# Mutating a helical minibinder against a CENP-V/GFA domain-containing protein

The starting design was a 63-residue minibinder that laid two helices and their connecting loop against a CENP-V/GFA domain-containing protein from Pseudomonadota.

Target sequence: MATRNPTHVAHCQCGAVEISAWGQPIMVNACYCDDCQTAAQRLATSVNSGRASSVDGGTEFIVFRRDRIACTRGADRLQAMRLTAPSKTRRMIASCCTTPMYMAFDDKRPWVSAFRVPFGADAPPVEMRICTRFKRSELEADDGLPSHPGYPPAMMVRILAAWPFMLFSKPVGALP

Starting binder sequence: GMLEDLLAALQKFYDATKDLYDDFTNDNDPLPGNVEFKKIFAPFLKVFLKIIKFAIDEVKKRI

The two are predicted to dock like this:
Amino acid sequence: MATRNPTHVAHCQCGAVEISAWGQPIMVNACYCDDCQTAAQRLATSVNSGRASSVDGGTEFIVFRRDRIACTRGADRLQAMRLTAPSKTRRMIASCCTTPMYMAFDDKRPWVSAFRVPFGADAPPVEMRICTRFKRSELEADDGLPSHPGYPPAMMVRILAAWPFMLFSKPVGALP
Amino acid sequence: GMLEDLLAALQKFYDATKDLYDDFTNDNDPLPGNVEFKKIFAPFLKVFLKIIKFAIDEVKKRI
Repeated sequence: MATRNPTHVAHCQCGAVEISAWGQPIMVNACYCDDCQTAAQRLATSVNSGRASSVDGGTEFIVFRRDRIACTRGADRLQAMRLTAPSKTRRMIASCCTTPMYMAFDDKRPWVSAFRVPFGADAPPVEMRICTRFKRSELEADDGLPSHPGYPPAMMVRILAAWPFMLFSKPVGALP
Repeated sequence: GMLEDLLAALQKFYDATKDLYDDFTNDNDPLPGNVEFKKIFAPFLKVFLKIIKFAIDEVKKRI
């Protein structure tokens, strides 16, 4: 990737942590799985947390290629939150204001799920809701988005379509 | 030459994909959302491995 300005930039609530991404994301979704809802509840006890989830319990993510996303400021403030000690999923929290910034994985997935809210008004729009069979809230959105009880096959296809590019491309920068 | 370079790249691609498939199918993470995602995605990875293997075999025939 050339030394261009990033396409998308996220800041933690206090501004000390910056995450930058280049190019189009793989997808943008709102997830209602039990893990996401449990994490949102755990984080909701923080005064300084940005809104990590919708009022209906959904957590909005932008799924980026790992090779196209980097922490461009404040990496030393990122701390991992794991729902259980052996979990391979790290929710990376900006410790200064308890803002969840992204989910990364200790397994060999070549993508990350960045929390959408810190990207602000210019964030790409949510395309679909997934894992809605686990949704705890009775609230319903009237926005016409496709809603899937699990993980739709189209999601898997989009990940696989990006797969060779993710595996053979040089990362744009470090991401803890 | 060119075909040998392509074969090496396909082999790297296969190996990286196999590593993730093995991680997903050997993971004991008890969290239900992660387990379900891995269960659904693993068959797609397995099909993809077959496609890559077919490509490797075709390139080998031309060497």

The binder's first helix ran from the target's nonpolar W163, P164, L167 and F168 to a charged target loop carrying K108 and R109. From the second helix, binder F37, F41, F44 and F48 covered a largely hydrophobic target surface that included W111, Y151, M156, L160 and W163, while binder E36 formed a salt bridge with target R133.

All structures and binding effects here were computed, and experiments might show something different. Each variant was made from, and compared with, the parent sequence, meaning the best design up to that point. Mutations always refer to the binder.

## F48Y

Binder F48, in the second helix, rested against target L160 and W163. When it was changed to tyrosine, predicted affinity rose. The ring kept both contacts, and Y48 also formed a hydrogen bond to the backbone of target L160. The added hydroxyl probably helped by reaching a polar backbone atom without giving up hydrophobic packing. F48Y entered the parent sequence.

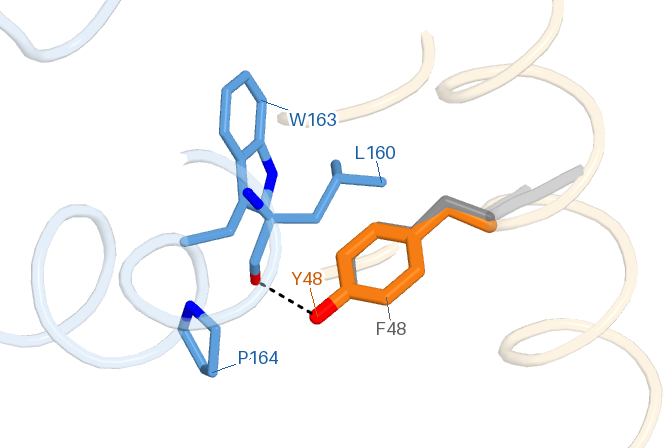
F48Y is shown with the old side chain in gray, the new one in orange, and target L160, W163 and P164 in blue. Throughout, dashed lines are the polar contacts of just the one model drawn; only those that persist from model to model count as bonds in the text.

## D23E

In the first helix, binder D23 only grazed target D107 and K108. Lengthening it to glutamate left the ranking about the same. E23 lay against both residues and hydrogen-bonded to the backbone of target K108, but it also brought its negative charge close to target D107. Repulsion may have cancelled the benefit of the closer fit, and the mutation was not kept.

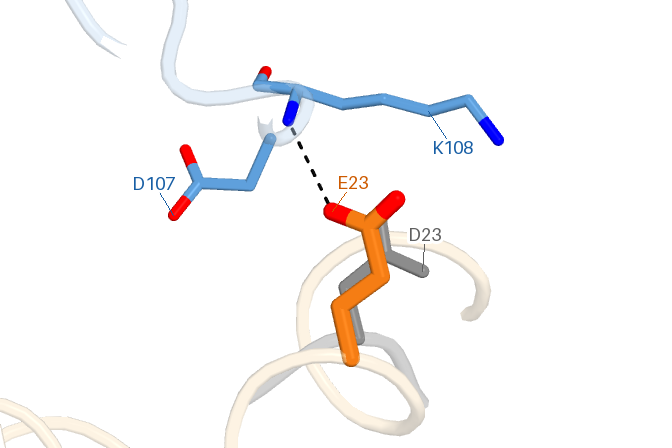
D23E is shown beside target D107 and K108.

## D27E and L31Y

This variant altered the binder's loop, where D27 formed a salt bridge with target K88 and L31 touched target D35, L83 and S87. The predicted effect of D27E with L31Y was neutral. E27 had no lasting contact with the target, and Y31 lay against target P86 instead. Binder D29 took over the salt bridge to target K88, which suggests that this acidic loop could compensate by rearranging. Neither mutation was carried forward.

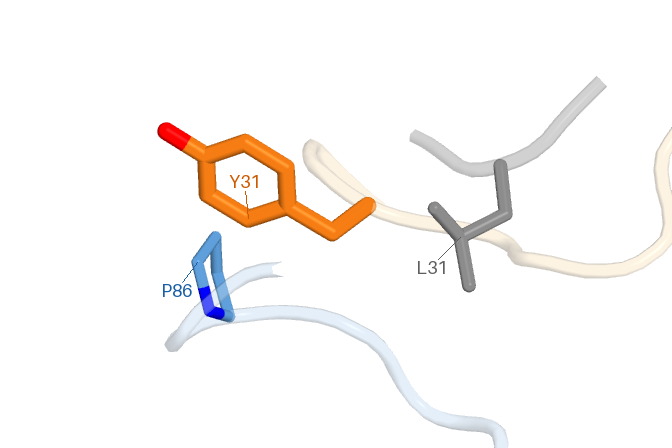
L31Y is shown near target P86, with the old binder superimposed on the new pose.

## F44Y

Tyrosine next replaced binder F44, which sat in the second helix against target P153, M156 and L160. The variant came out about level with the parent sequence and was set aside. Y44 still met target M156 and L160 but no longer P153. Unlike the hydroxyl at position 48, this one found no hydrogen-bond partner on the target, a likely reason why the same substitution brought no gain.

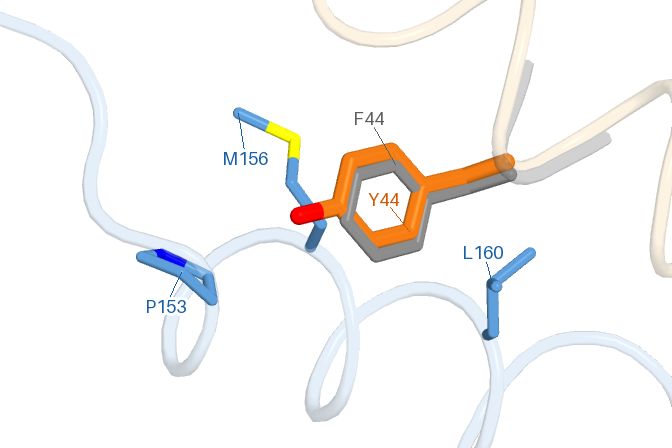
F44Y is shown with target P153, M156 and L160.

## Y48W

Binder Y48, which touched target L160 and W163 and bonded to the L160 backbone, was enlarged to tryptophan. Predicted affinity fell. W48 remained against target L160 but lost both the hydrogen bond and the W163 contact. The larger ring apparently could not reproduce the geometry of tyrosine, so Y48 stayed.

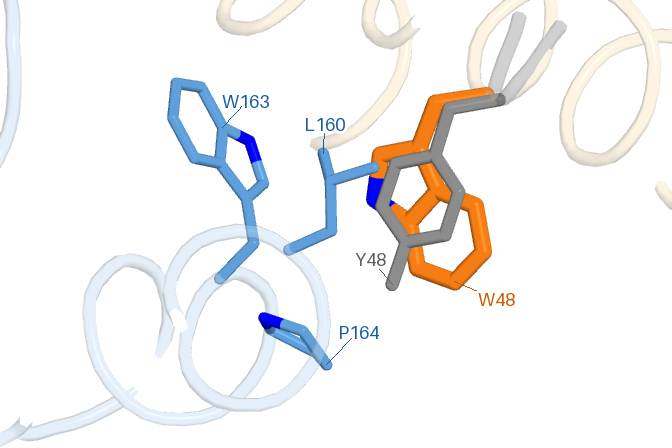
Y48W is shown with target L160, W163 and P164.

## D23E and F44A

Here D23E, at the fringe of target D107 and K108, was combined with F44A, which removed the ring lying on target P153, M156 and L160. The pair ranked about the same as the parent sequence and was not kept. E23 again bonded to the backbone of target K108, while A44 scarcely reached target M156 and L160. Because D23E alone had been neutral, the ring at position 44 seemed dispensable, although compensation between the mutations could not be excluded.

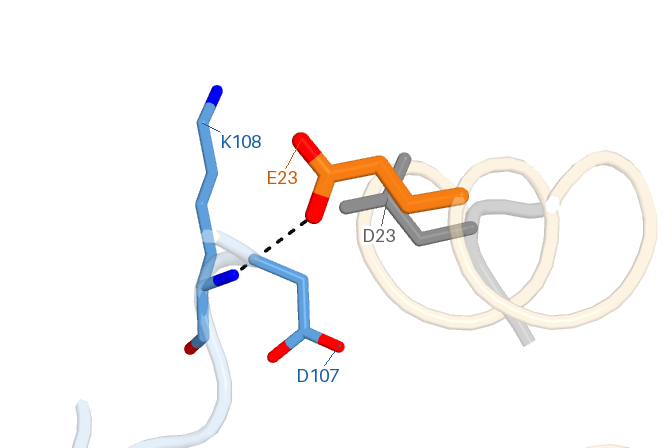
The D23E mutation of this pair is shown with target D107 and K108.

## L20G and F24R

In the first helix, binder L20 nestled against target K108, R109 and W163, and binder F24 lay along target R109. With glycine and arginine in their respective places, the variant came out far behind in the prediction and was dropped. G20 made no stable target contact, and R24 put a positive charge beside target R109. Lost packing, charge repulsion and glycine's tendency to destabilize helices could all have contributed, but their shares could not be separated.

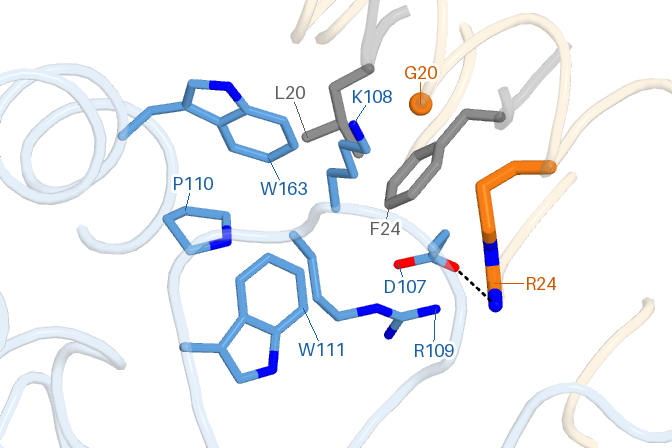
L20G and F24R are shown with target D107, K108, R109, P110, W111 and W163.

## I40K

Binder I40, a second-helix residue touching target Y151, was changed to lysine. Predicted affinity hardly moved. K40 made only glancing contact with target Y151 and M156, so the isoleucine's packing had probably contributed little. The parent sequence kept I40.

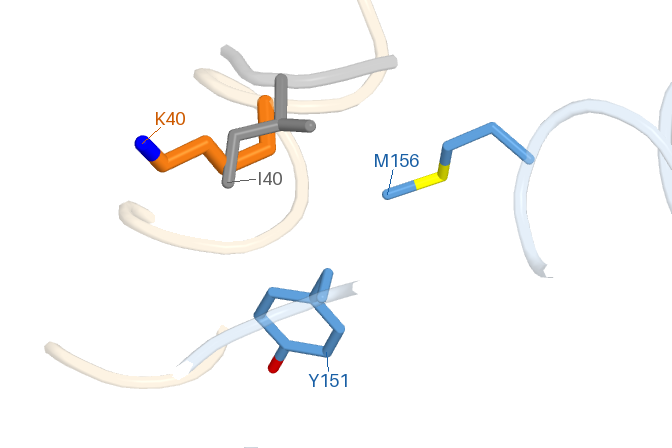
I40K is shown near target Y151 and M156.

## A16Y

The small A16 in the binder's first helix touched target L167. Replacing it with tyrosine had no clear predicted effect. Y16 kept that contact, leaned on target K108 and hydrogen-bonded to its backbone. There was evidently room for a large side chain, but the contacts did not explain why the added interactions brought no gain. The mutation was not retained.

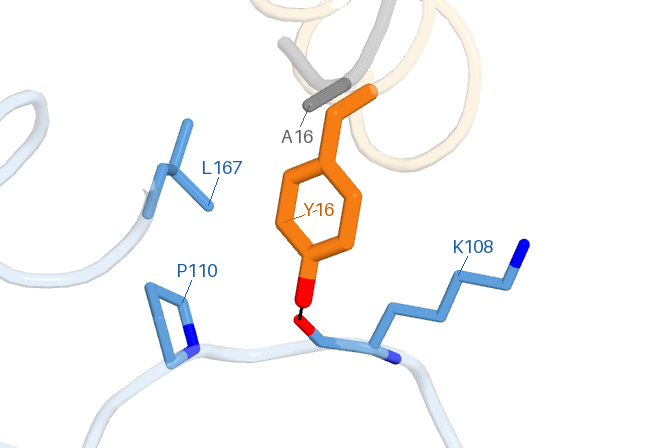
A16Y is shown with target K108, P110 and L167.

## T17V and N34E

Binder T17, in the first helix, hydrogen-bonded to target W163, and binder N34, in the second, did the same with target R109. Together, T17V and N34E ranked higher, and both joined the parent sequence.

V17 made nonpolar contact with target W163. E34 formed a salt bridge with target R109, a hydrogen bond with target T89 and a backbone hydrogen bond with target D35, although it also approached the negative charge of D35. Valine plausibly suited the aromatic surface and glutamate the arginine, but neither mutation was tested alone, so the credit belonged to the pair.

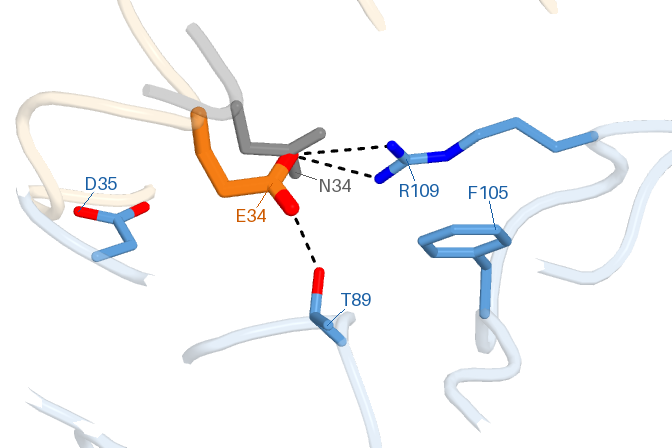
N34E is shown with target D35, T89, F105 and R109.

## L45K

Lysine was substituted for binder L45, which met target W163 from the second helix. The predicted effect was negative. K45 made no persistent target contact, and several first-helix contacts disappeared as well, including that of binder A9 with target F168. A charged side chain probably fitted poorly in this nonpolar region and may have shifted the helices. L45 was retained.

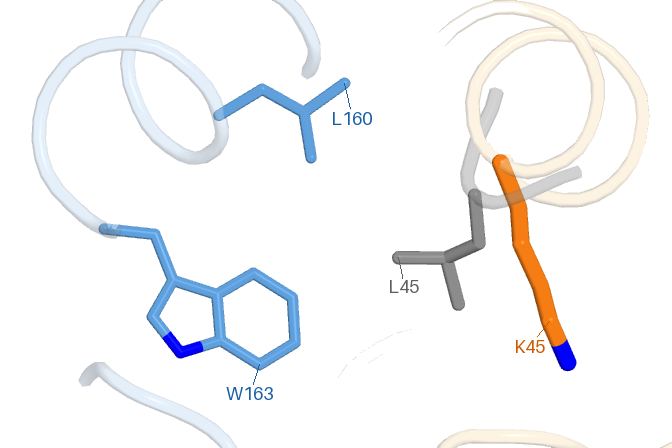
L45K is shown near target L160 and W163.

## V17Q

Binder V17, lying against target W163, was changed to glutamine. This variant ranked lower. Q17 still touched the tryptophan, while binder K12 lost its contact with target L167. The contacts changed little, but a longer, polar side chain was probably a poorer partner for the indole ring than compact valine. V17 remained in the parent sequence.

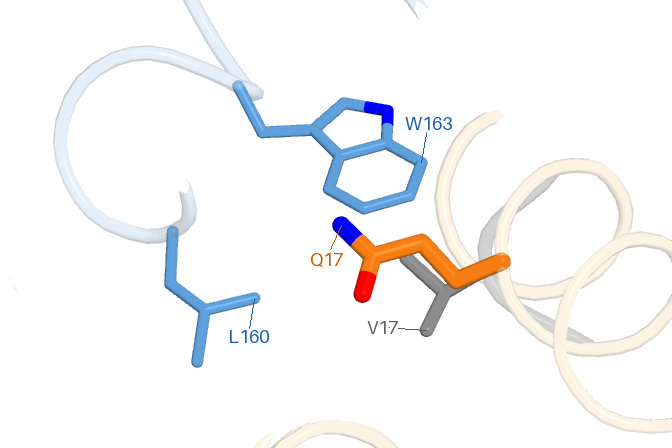
V17Q is shown with target L160 and W163.

## A16D

In the current parent sequence, binder A16 only brushed target W163 and L167. With aspartate in its place, the variant came out ahead in the prediction. D16 formed a salt bridge with target K108, although contacts of binder K12 with target L167 and binder L45 with target W163 were lost. Tyrosine had reached the same lysine without benefit in an earlier parent sequence, so complementary charge was the likely advantage. A16D was carried forward.

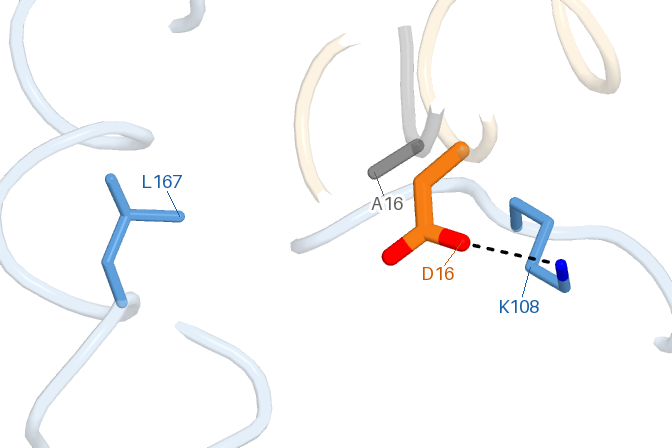
A16D is shown with target K108 and L167.

## E34Q and F44L

Binder E34 had a salt bridge to target R109 and hydrogen bonds to target T89 and D35, while binder F44 touched target P153 and M156. Introducing E34Q and F44L together left predicted affinity essentially unchanged. Q34 lost the T89 bond but kept the backbone bond with D35 and hydrogen-bonded to R109, and L44 stayed against M156. A neutral polar partner for the target arginine therefore seemed adequate, at least in this combination. Neither mutation was adopted.

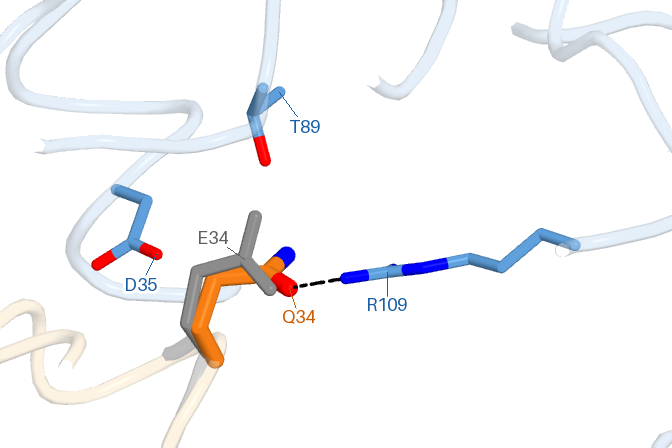
E34Q is shown with target D35, T89 and R109.

## P32I

At the start of the second helix, binder P32 sat against target D34. An isoleucine here ranked about level with the proline. I32 kept that contact and also reached target F134, but this extra packing apparently added little. The parent sequence was unchanged.

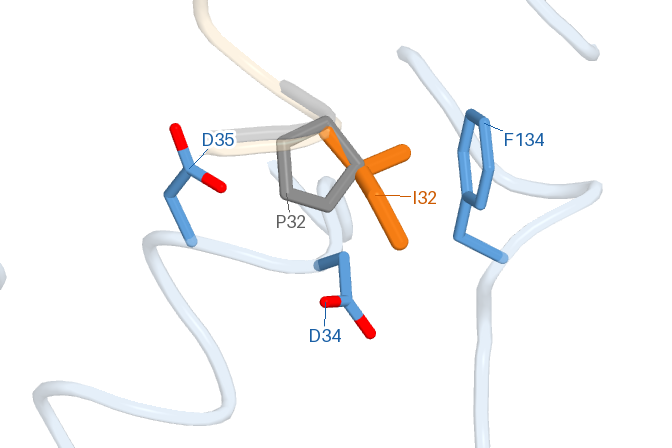
P32I is shown with target D34, D35 and F134.

## D23E and I40M

Binder D23 now formed a salt bridge with target K88 while lying near the acidic target D107, and binder I40 touched target Y151. The combination of D23E and I40M was neutral in the prediction and was not kept. E23 preserved both the attraction and the repulsion, and M40 exchanged target Y151 for M156. Each mutation seemed to replace one arrangement with another of similar value.

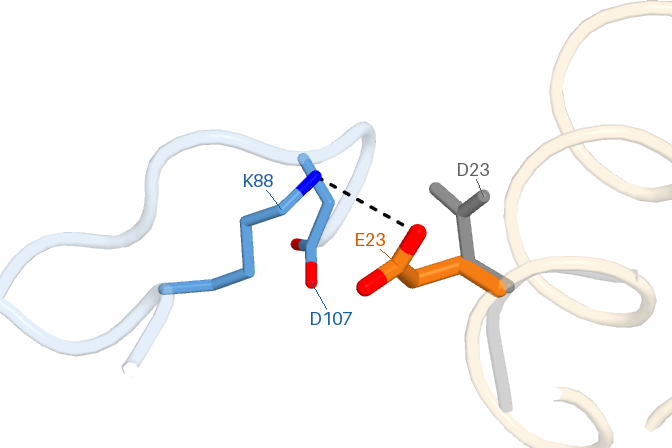
D23E is shown with target K88 and D107.

## F41W

Tryptophan replaced binder F41, which projected from the second helix among target W111, M156, I159 and L160. The ranking stayed about the same. W41 touched the same residues, but binder E36 lost contact with target Y151, and binder F37 with target M156. The site appeared to accept the larger ring at some cost to its neighbors, and F41 was kept.

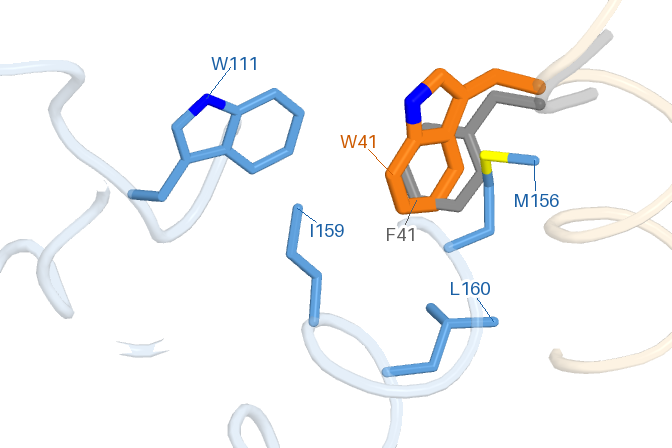
F41W is shown among target W111, M156, I159 and L160.

## L20Y

Binder L20, which spanned target D107, K108, R109 and W163, was changed to tyrosine. Predicted affinity fell, and leucine was retained. Y20 touched only D107 and R109 on the target. Nearby, binder D19 lost its salt bridge with target K108, and binder F24 parted from target R109. The rigid ring probably fitted this space poorly and disturbed the surrounding interactions.

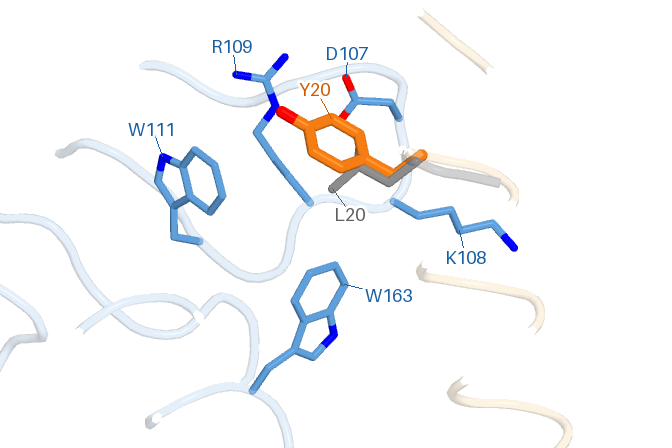
L20Y is shown with target D107, K108, R109, W111 and W163.

## Y48I

Isoleucine was substituted for binder Y48, which lay against target L160 and hydrogen-bonded to its backbone. The variant came out behind in the prediction and was not kept. I48 still touched L160 but had no side-chain group able to form the bond. Phenylalanine, tryptophan and isoleucine all lacked this bond and all ranked below tyrosine, which supported the inference that the hydroxyl mattered.

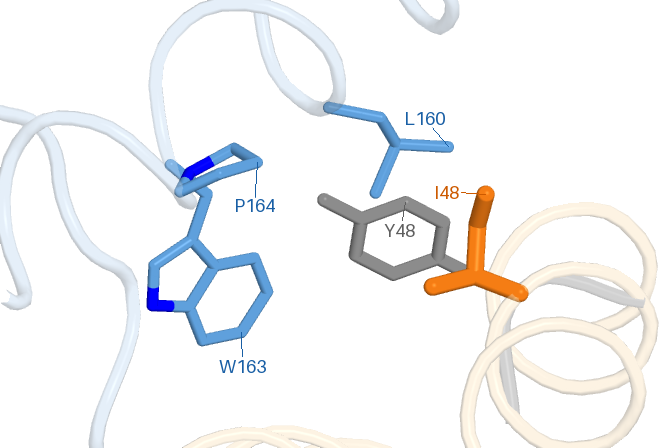
Y48I is shown with target L160, W163 and P164.

## The design with A16D, T17V, N34E and F48Y

The best design of the series carried A16D, T17V, N34E and F48Y. It ranked far higher than the starting design, and its interface was predicted with confidence.

Final binder sequence: GMLEDLLAALQKFYDDVKDLYDDFTNDNDPLPGEVEFKKIFAPFLKVYLKIIKFAIDEVKKRI

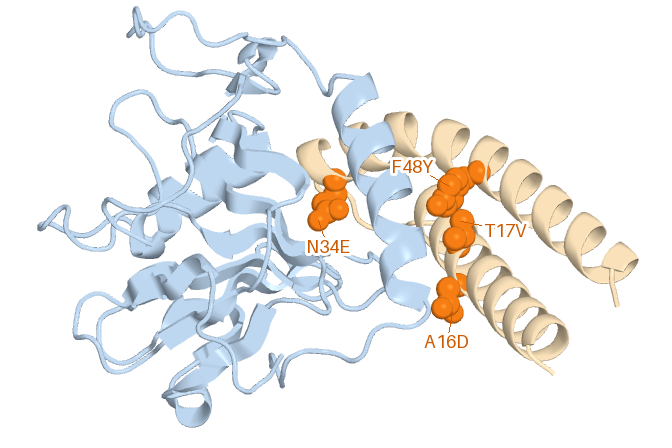
The whole final complex is shown with the target in pale blue, the binder in pale orange, and the side chains that differ from the start as orange spheres.

## What the predictions favored against this target

The predictions favored a nonpolar binder face over target W111, Y151 and the helical stretch from M156 to L167. Binder F13, V17, L20, F37 and F41 supplied much of it, although F13 and F37 were never varied. Leucine was preferred at position 20, between the target's charged loop and W163, and valine at position 17, while position 41 accepted phenylalanine or tryptophan. Position 48 did best with tyrosine, which combined packing with a hydrogen bond to the backbone of target L160.

Around that face, the predictions favored partners for the target's basic residues: aspartate at binder position 16 for target K108, and glutamate, or perhaps glutamine, at position 34 for target R109. Binder positions 23, 27, 31, 32, 40 and 44 tolerated the substitutions tried, and new contacts there brought no clear predicted gain.

The changes to avoid were glutamine at binder position 17, tyrosine at 20, lysine at 45, and replacement of the tyrosine at 48. The largest predicted loss came from removing the side chain at position 20 while also placing arginine at position 24, next to target R109.